# A nanobody against an ACB domain-containing protein

The binder covers a largely helical surface on its target, an ACB domain-containing protein from Sar. Two helices and the proline-rich loop between them form much of this patch, with another loop and helix alongside.

Target sequence: MSSKAELLLLSDEDLQKKFDEAVKTVKEGPPDPSQTNETKLTVYGLYKQATVGDNSEKAPWAVKVVAKAKWDAWMKQKGKSKNEAMAEYIVNVVKGMDV

Starting nanobody (VHH): QVQLQESGGGLVQPGGSLRLSCAASGSLSRLIGVGWYRQPPGKQREWVATIDSDGGIYYADSVKGRFAISRDNAKNTVYLQMNDLKPEDTAVYYCNAEGIYDESWGQGTQVTVSS

Here is the predicted structure of the unmutated complex.
């Protein structure tokens, strides 16, 4: 089983390939009934950190409850490198992966 | 990417009721939340109500006590029950779905409240 530490030993190209595969699996696979809003938001935040980097967007108005929650979840990942965010994303979405 | 289709709009007298439906092309369980927005004639689009995937429900002050949002996961449909309708509720009503990776909007359904 792979861990975050083992994923970070991969070349950038190999890590990117595993990240892309994990994203495809989540987008195209069946819904996961064990996901909560919290786990969905964590996956979103790591995805944005991995693909864009640190959140530099203006906070949305608080009445937009879901948009604000997504913004907060991305902000929580601030400071992680793109590779670190990719590795954490993979650990969070791939079944059987050690934390 | 979920696709959304609103229905249930129409012409109604003040004090009347309508129920809007938002049918999703895929499972609502993939979403973080679903919301209703409206655009009155000549005005900017404004938020109306939201139901999140944990079942949290939120309303704009202008519709509290008159509107009720609900969902039916088996039908992948979100509803907006609108009671005690007023002329100022006249607008195009849009459904919005917030997924993990994307956001989707429906085409809108017209609600007209007129004598």
């Amino acid at each position: 089983m792979s861990s975050k530490a083992e994923l970070l030993l991969l070349s950038d190209e190999d890590l990117q390939k595993k990240f892309d595969e994990a994203v495809k699996t989540v987008k195209e696979g069946p819904p996961d009934p064990s996901q909560t809003n919290e786990t969905k938001l964590t996956v979103y935040g790591l995805y944005k950190q991995a693909t864009v980097g640190d959140n530099s967007e203006k906070a949305p108005w608080a009445v937009k409850v879901v948009a604000k929650a997504k913004w907060d979840a991305w902000m929580k990942q601030k400071g992680k490198s793109k590779n670190e965010a990719m590795a954490e994303y993979i650990v969070n979405v791939v079944k059987g992966m050690d934390v | 990417q979920v696709q959304l289709q609103e229905s249930g709009g129409g012409l109604v007298q003040p004090g009347g009721s309508l129920r809007l439906s938002c049918a999703a092309s895929g499972s609502l369980s993939r979403l973080i939340g679903v919301g209703w927005y409206r655009q009155p004639p000549g005005k900017q689009r404004e938020w109306v109500a939201t139901i999140d995937s944990d079942g949290g429900i939120y309303y704009a002050d202008s519709v509290k006590g008159r509107f009720a949002i609900s969902r039916d996961n088996a039908k992948n449909t979100v509803y907006l029950q609108m009671n005690d309708l007023k002329p100022e509720d006249t607008a195009v009503y849009y459904c919005n779905a917030e997924g993990i990776y994307d956001e989707s909007w429906g085409q809108g359904t017209q609600v007209t409240v007129s004598s």

Residues are numbered sequentially along each chain, not by an antibody scheme. All structures and effects here come from computation, not experiment. Each round makes one swap in the parent, the best design so far, and is judged against it.

## The CDR1 and CDR3 contacts

R30I, in CDR1, yields a binder predicted to grip the target far less firmly than the parent. The arginine hydrogen-bonds to the backbone of target V26 and G29 and rests against P31. Isoleucine only grazes V26, and having no side-chain donor probably costs it this foothold.

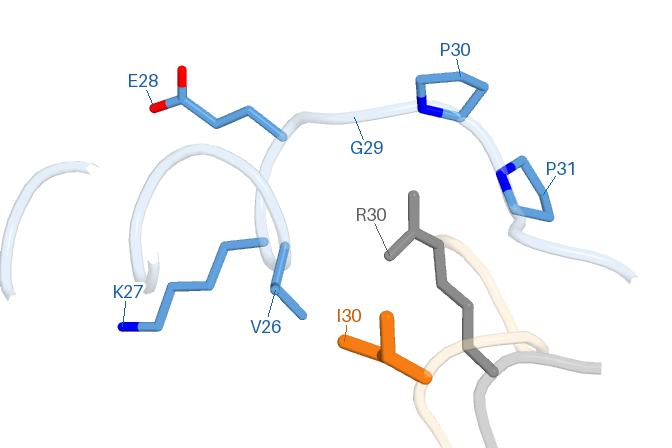
R30I beside target V26, G29 and P31, with the old side chain gray, the new one orange and target residues blue. Each close-up shows one of several predicted models, with close polar atoms joined by dashes; some don't hold up in repeat predictions, and the text doesn't count them.

Once I100Q is in CDR3, predicted affinity is much lower. The isoleucine lies against target K40, V43 and Y44. Glutamine keeps K40 and hydrogen-bonds to its backbone but loses the other neighbors, suggesting that nonpolar packing matters more here.

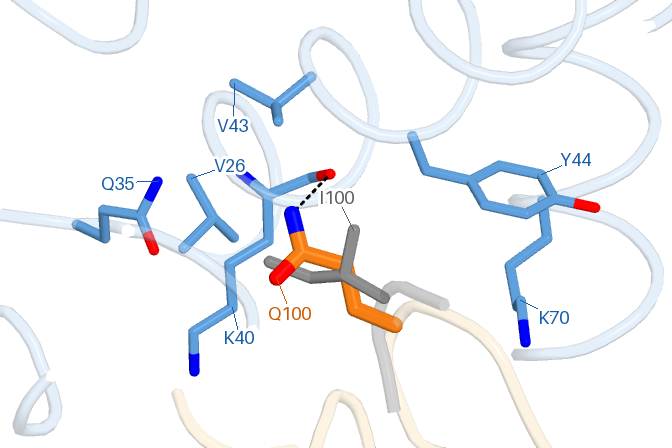
I100Q with target K40, V43 and Y44.

## CDR2 and the target's V65

Y58D is expected to render the binder less potent. The tyrosine ring leans on target V65, whereas aspartate finds no lasting partner. New contacts appear elsewhere, but apparently cannot make up for uncovering the valine.

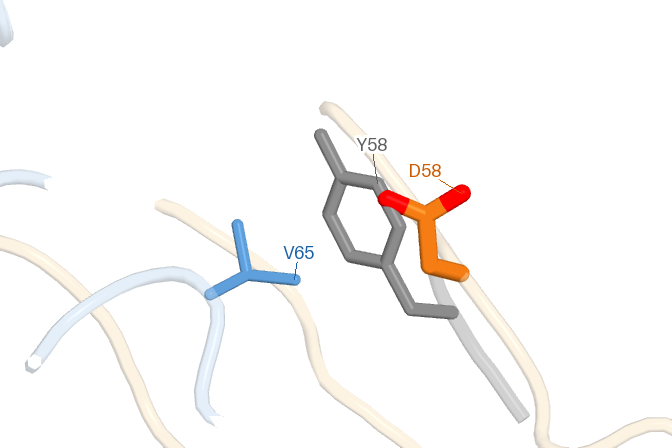
Y58D with target V65.

## CDR1 and CDR2 around the proline-rich loop

L31I, in CDR1, is predicted to be detrimental to binding. Both residues make the same backbone hydrogen bond to target K40. Branching nearer the backbone may shift the loop: binder R30 and I32 gain contacts, while binder I100 loses target V43.

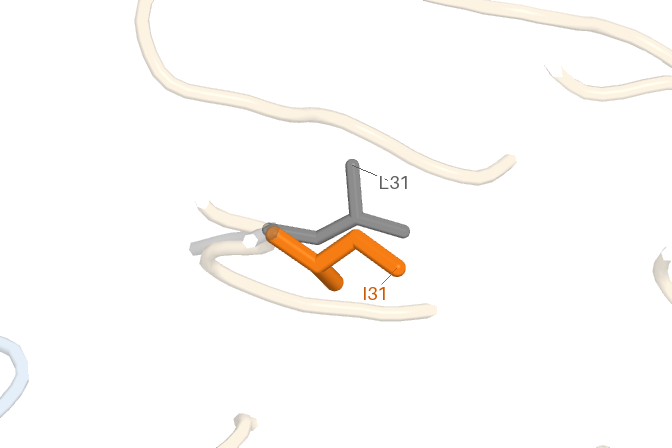
L31I, with no target residue near enough to draw.

R30K yields a binder predicted to hold the target more firmly, and it becomes the parent. Lysine keeps arginine's contacts with target V26, G29 and P31 and adds a hydrogen bond to the backbone of K27. Its compact charged tip probably fits among these carbonyls better than arginine's broad one, offering donors that isoleucine lacks.

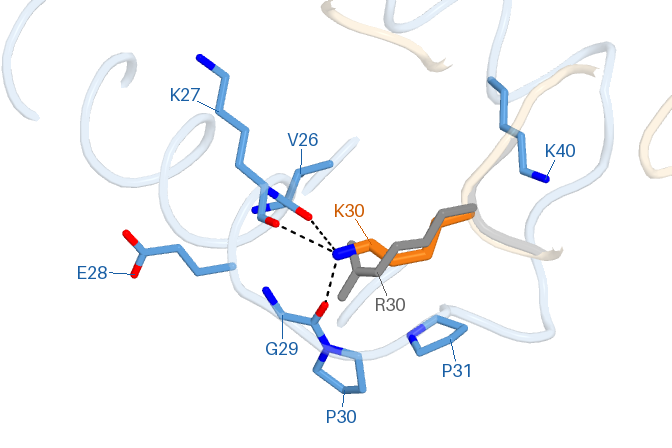
R30K with target V26, K27, G29 and P31.

With D54Y in CDR2, computed affinity falls sharply. Aspartate touches target N37 and hydrogen-bonds to its backbone; tyrosine touches T36 and N37 but bonds to the T36 backbone instead. Binder I32 also loses target K40, and binder I100 loses V43, so the ring may disturb the wider fit.

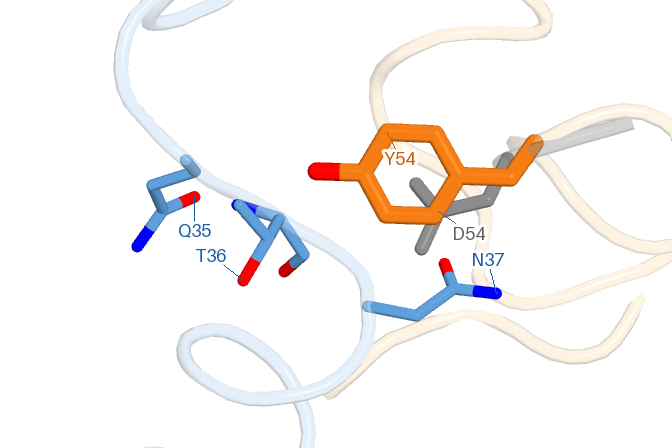
D54Y with target Q35, T36 and N37.

L31W is expected to leave the binder far less potent. The backbone hydrogen bond to target K40 persists and no other contact changes, so the contacts do not explain the loss. As with isoleucine, the cause may lie in how CDR1 itself is shaped.

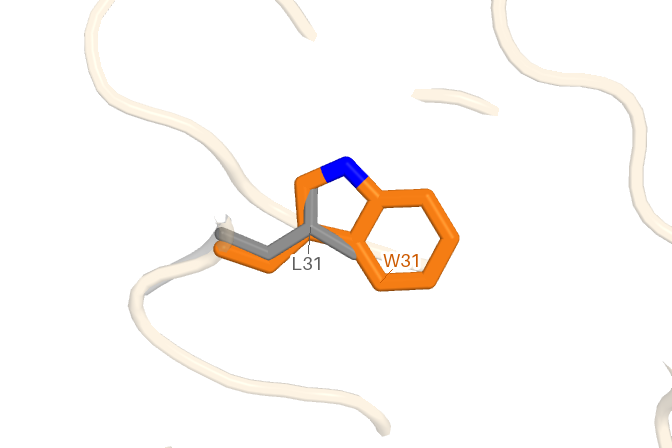
L31W, with no target residue within drawing range.

## CDR1 and CDR3 against the helices

G33P, in CDR1, is predicted to be highly detrimental. Glycine only brushes target V66, and with proline the complex cannot be modelled reliably. The position may need glycine's small size or backbone freedom.

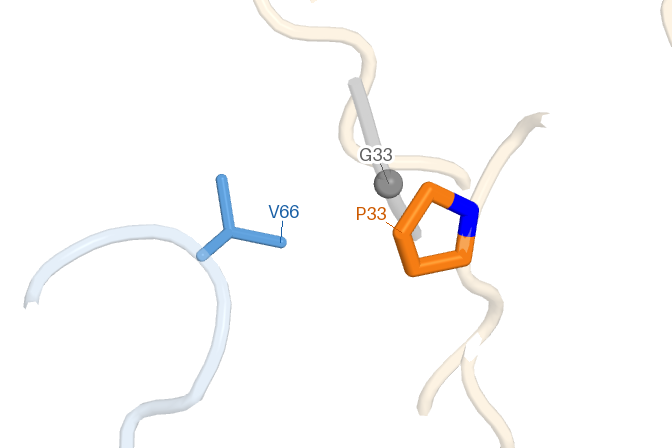
G33P with target V66.

Y101D, in CDR3, gives a much weaker predicted grip. The tyrosine sits against target V26, K27 and Y47 and hydrogen-bonds to Y89. Aspartate keeps Y47 and that bond but loses V26 and K27, probably because a short, charged group fills this largely nonpolar site poorly.

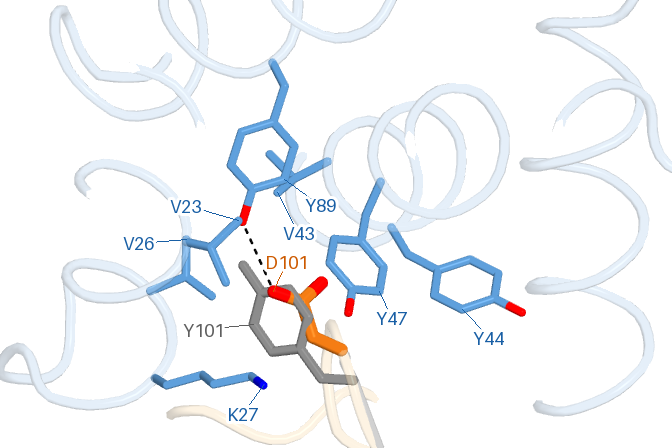
Y101D with target V26, K27, Y47 and Y89.

Once I32Y is in CDR1, expected affinity is far lower. The isoleucine nestles among target K40, L41, V66 and K70, with its backbone bonded to N37. The tyrosine variant has no trustworthy modelled placement, and the ring may simply be too large.

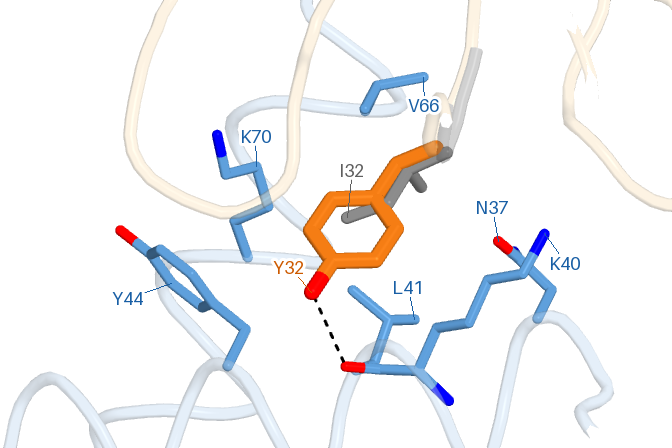
I32Y with target N37, K40, L41, V66 and K70.

Y101F is predicted to make the binder more potent, and it is carried forward. Removing the hydroxyl gives up the hydrogen bond to target Y89, but the ring keeps V26, K27 and Y47 and now packs against V23 and Y89. Together with the aspartate result, this suggests that the site rewards hydrophobic packing over that bond.

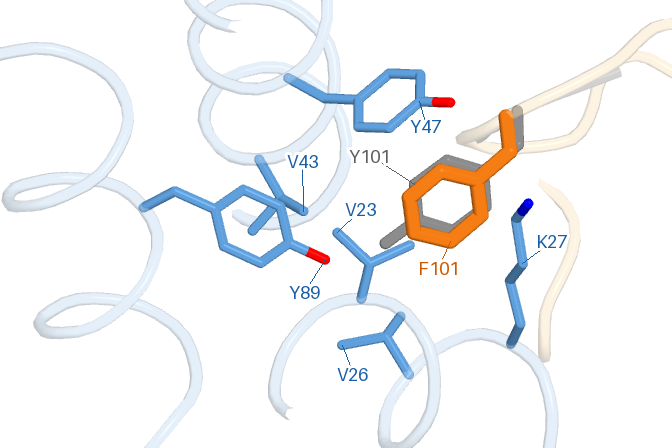
Y101F with target V23, V26, K27, Y47 and Y89.

S29Y, in CDR1, is predicted to benefit binding and joins the parent. The backbone hydrogen bond to target K40 remains, and the new ring settles on target P33, a likely source of the gain since aromatic rings stack well on proline. Binder S27 and D54 pick up target P31 and T36, respectively, although binder S53 loses its bond to N37 and binder F101 leaves Y89.

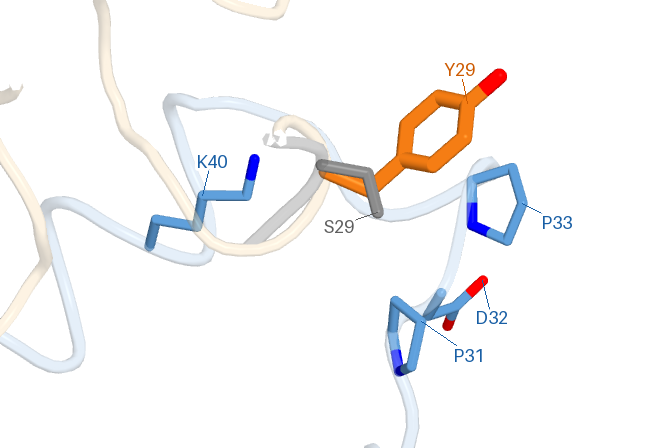
S29Y with target P31, D32, P33 and K40.

I100D yields a binder expected to grip far less firmly. Aspartate gives up isoleucine's packing on target K40, V43 and Y44 and touches only V26. This echoes glutamine: a polar side chain seems ill suited here, even a negative one near a lysine.

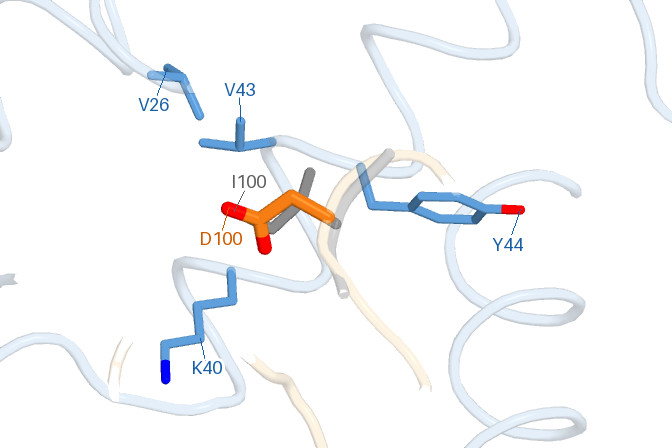
I100D with target V26, K40, V43 and Y44.

With G33R in place, predicted affinity drops steeply. Where glycine hardly meets target V66, arginine lies against it and hydrogen-bonds to its backbone. However, binder I32 loses both V66 and its bond to N37, so the added bulk seems to displace a more valuable neighbor.

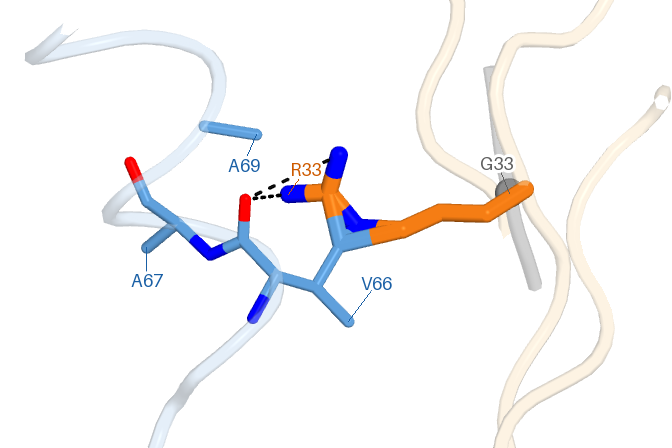
G33R with target V66, A67 and A69.

I32R is expected to render the binder much less potent. Isoleucine's snug seat among target K40, L41, V66 and K70 gives way to a complex that cannot be placed with confidence. Like tyrosine, arginine may be too big, and it also brings positive charge near lysines.

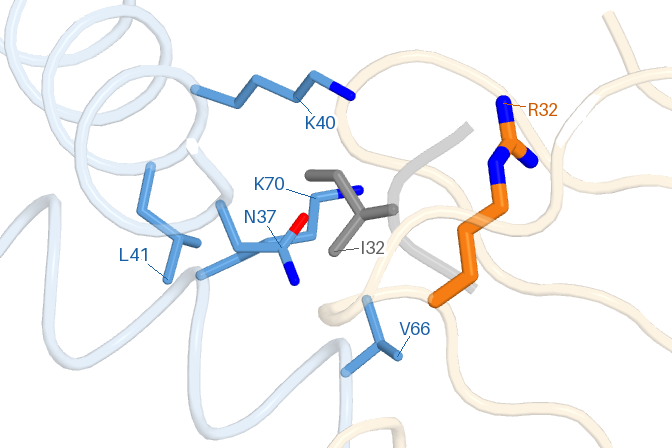
I32R with target N37, K40, L41, V66 and K70.

## CDR2 and the loop leading to N37

Applied to the current parent, D54Y is predicted to be detrimental, though less so than before. Tyrosine hydrogen-bonds to the backbone of target S34, Q35 and T36 and packs against Q35 and T36, but abandons aspartate's hold on N37. Both attempts lose the N37 backbone bond, which may be worth more than its replacements.

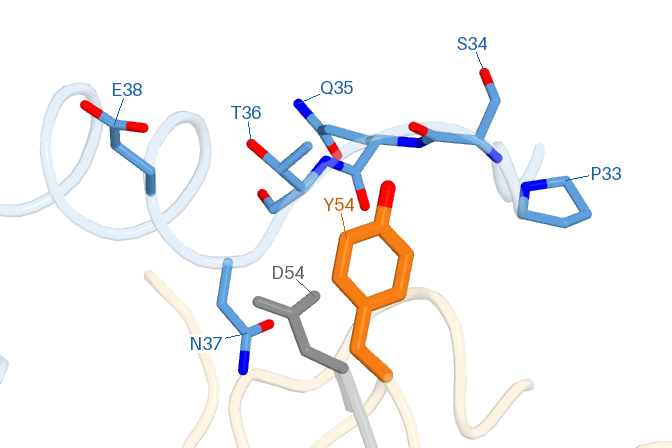
D54Y with target S34, Q35, T36 and N37.

S53Y yields a binder with a weaker predicted grip. Serine only skims target N37 and K40, while tyrosine lies against T36 and K40 and hydrogen-bonds to the backbone of P33. These added contacts leave the loss unexplained.

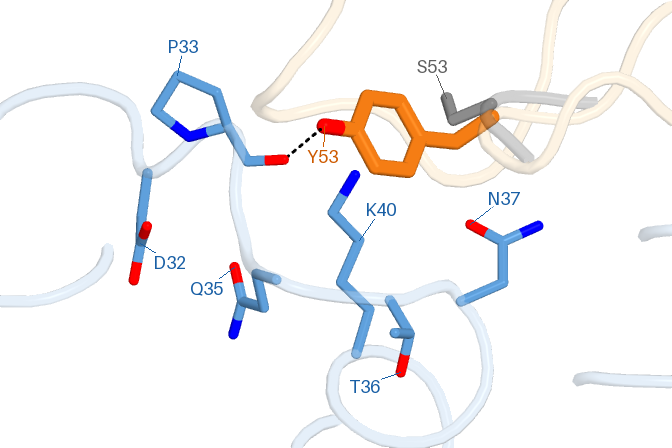
S53Y with target P33, T36, N37 and K40.

## What this target wants

The best design combines R30K, Y101F and S29Y. Its interface is confidently modelled, and it is predicted to bind far better than the starting nanobody.

Final sequence: QVQLQESGGGLVQPGGSLRLSCAASGSLYKLIGVGWYRQPPGKQREWVATIDSDGGIYYADSVKGRFAISRDNAKNTVYLQMNDLKPEDTAVYYCNAEGIFDESWGQGTQVTVSS

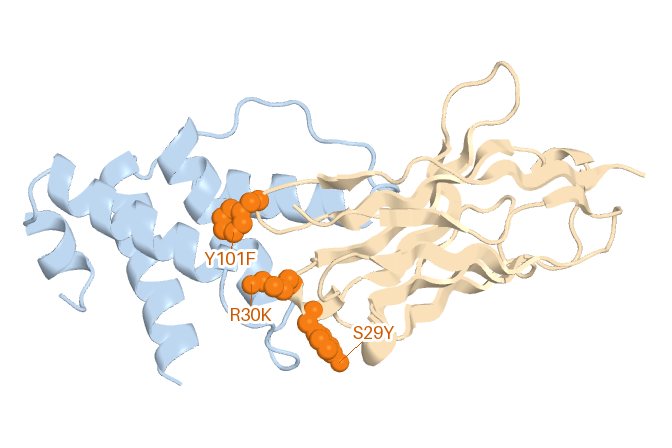
The whole final complex, with the target pale blue, the binder pale orange and side chains that differ from the start as orange spheres.

The predictions favor nonpolar side chains against the helices: binder I32 among target K40, L41, V66 and K70, binder I100 on V43 and Y44, and binder F101 against V23, V26, K27 and Y47. Binder Y58 covers target V65. Binder W47 on target V63, and the salt bridge from binder E98 to target K70, persist but are untested.

Along the proline-rich loop, the predictions favor a ring at binder position 29 to meet target P33, lysine at 30 for the backbone carbonyls, and aspartate at 54 for N37. They also favor keeping binder L31, G33 and S53, although these touch the target lightly or through backbone alone.

They argue against polar replacements at binder position 100, aspartate at 58 or 101, isoleucine at 30, proline at 33, and added bulk at 31, 32, 33, 53 or 54. Judge a new contact by what it displaces, since several swaps gain hydrogen bonds and still lower predicted affinity.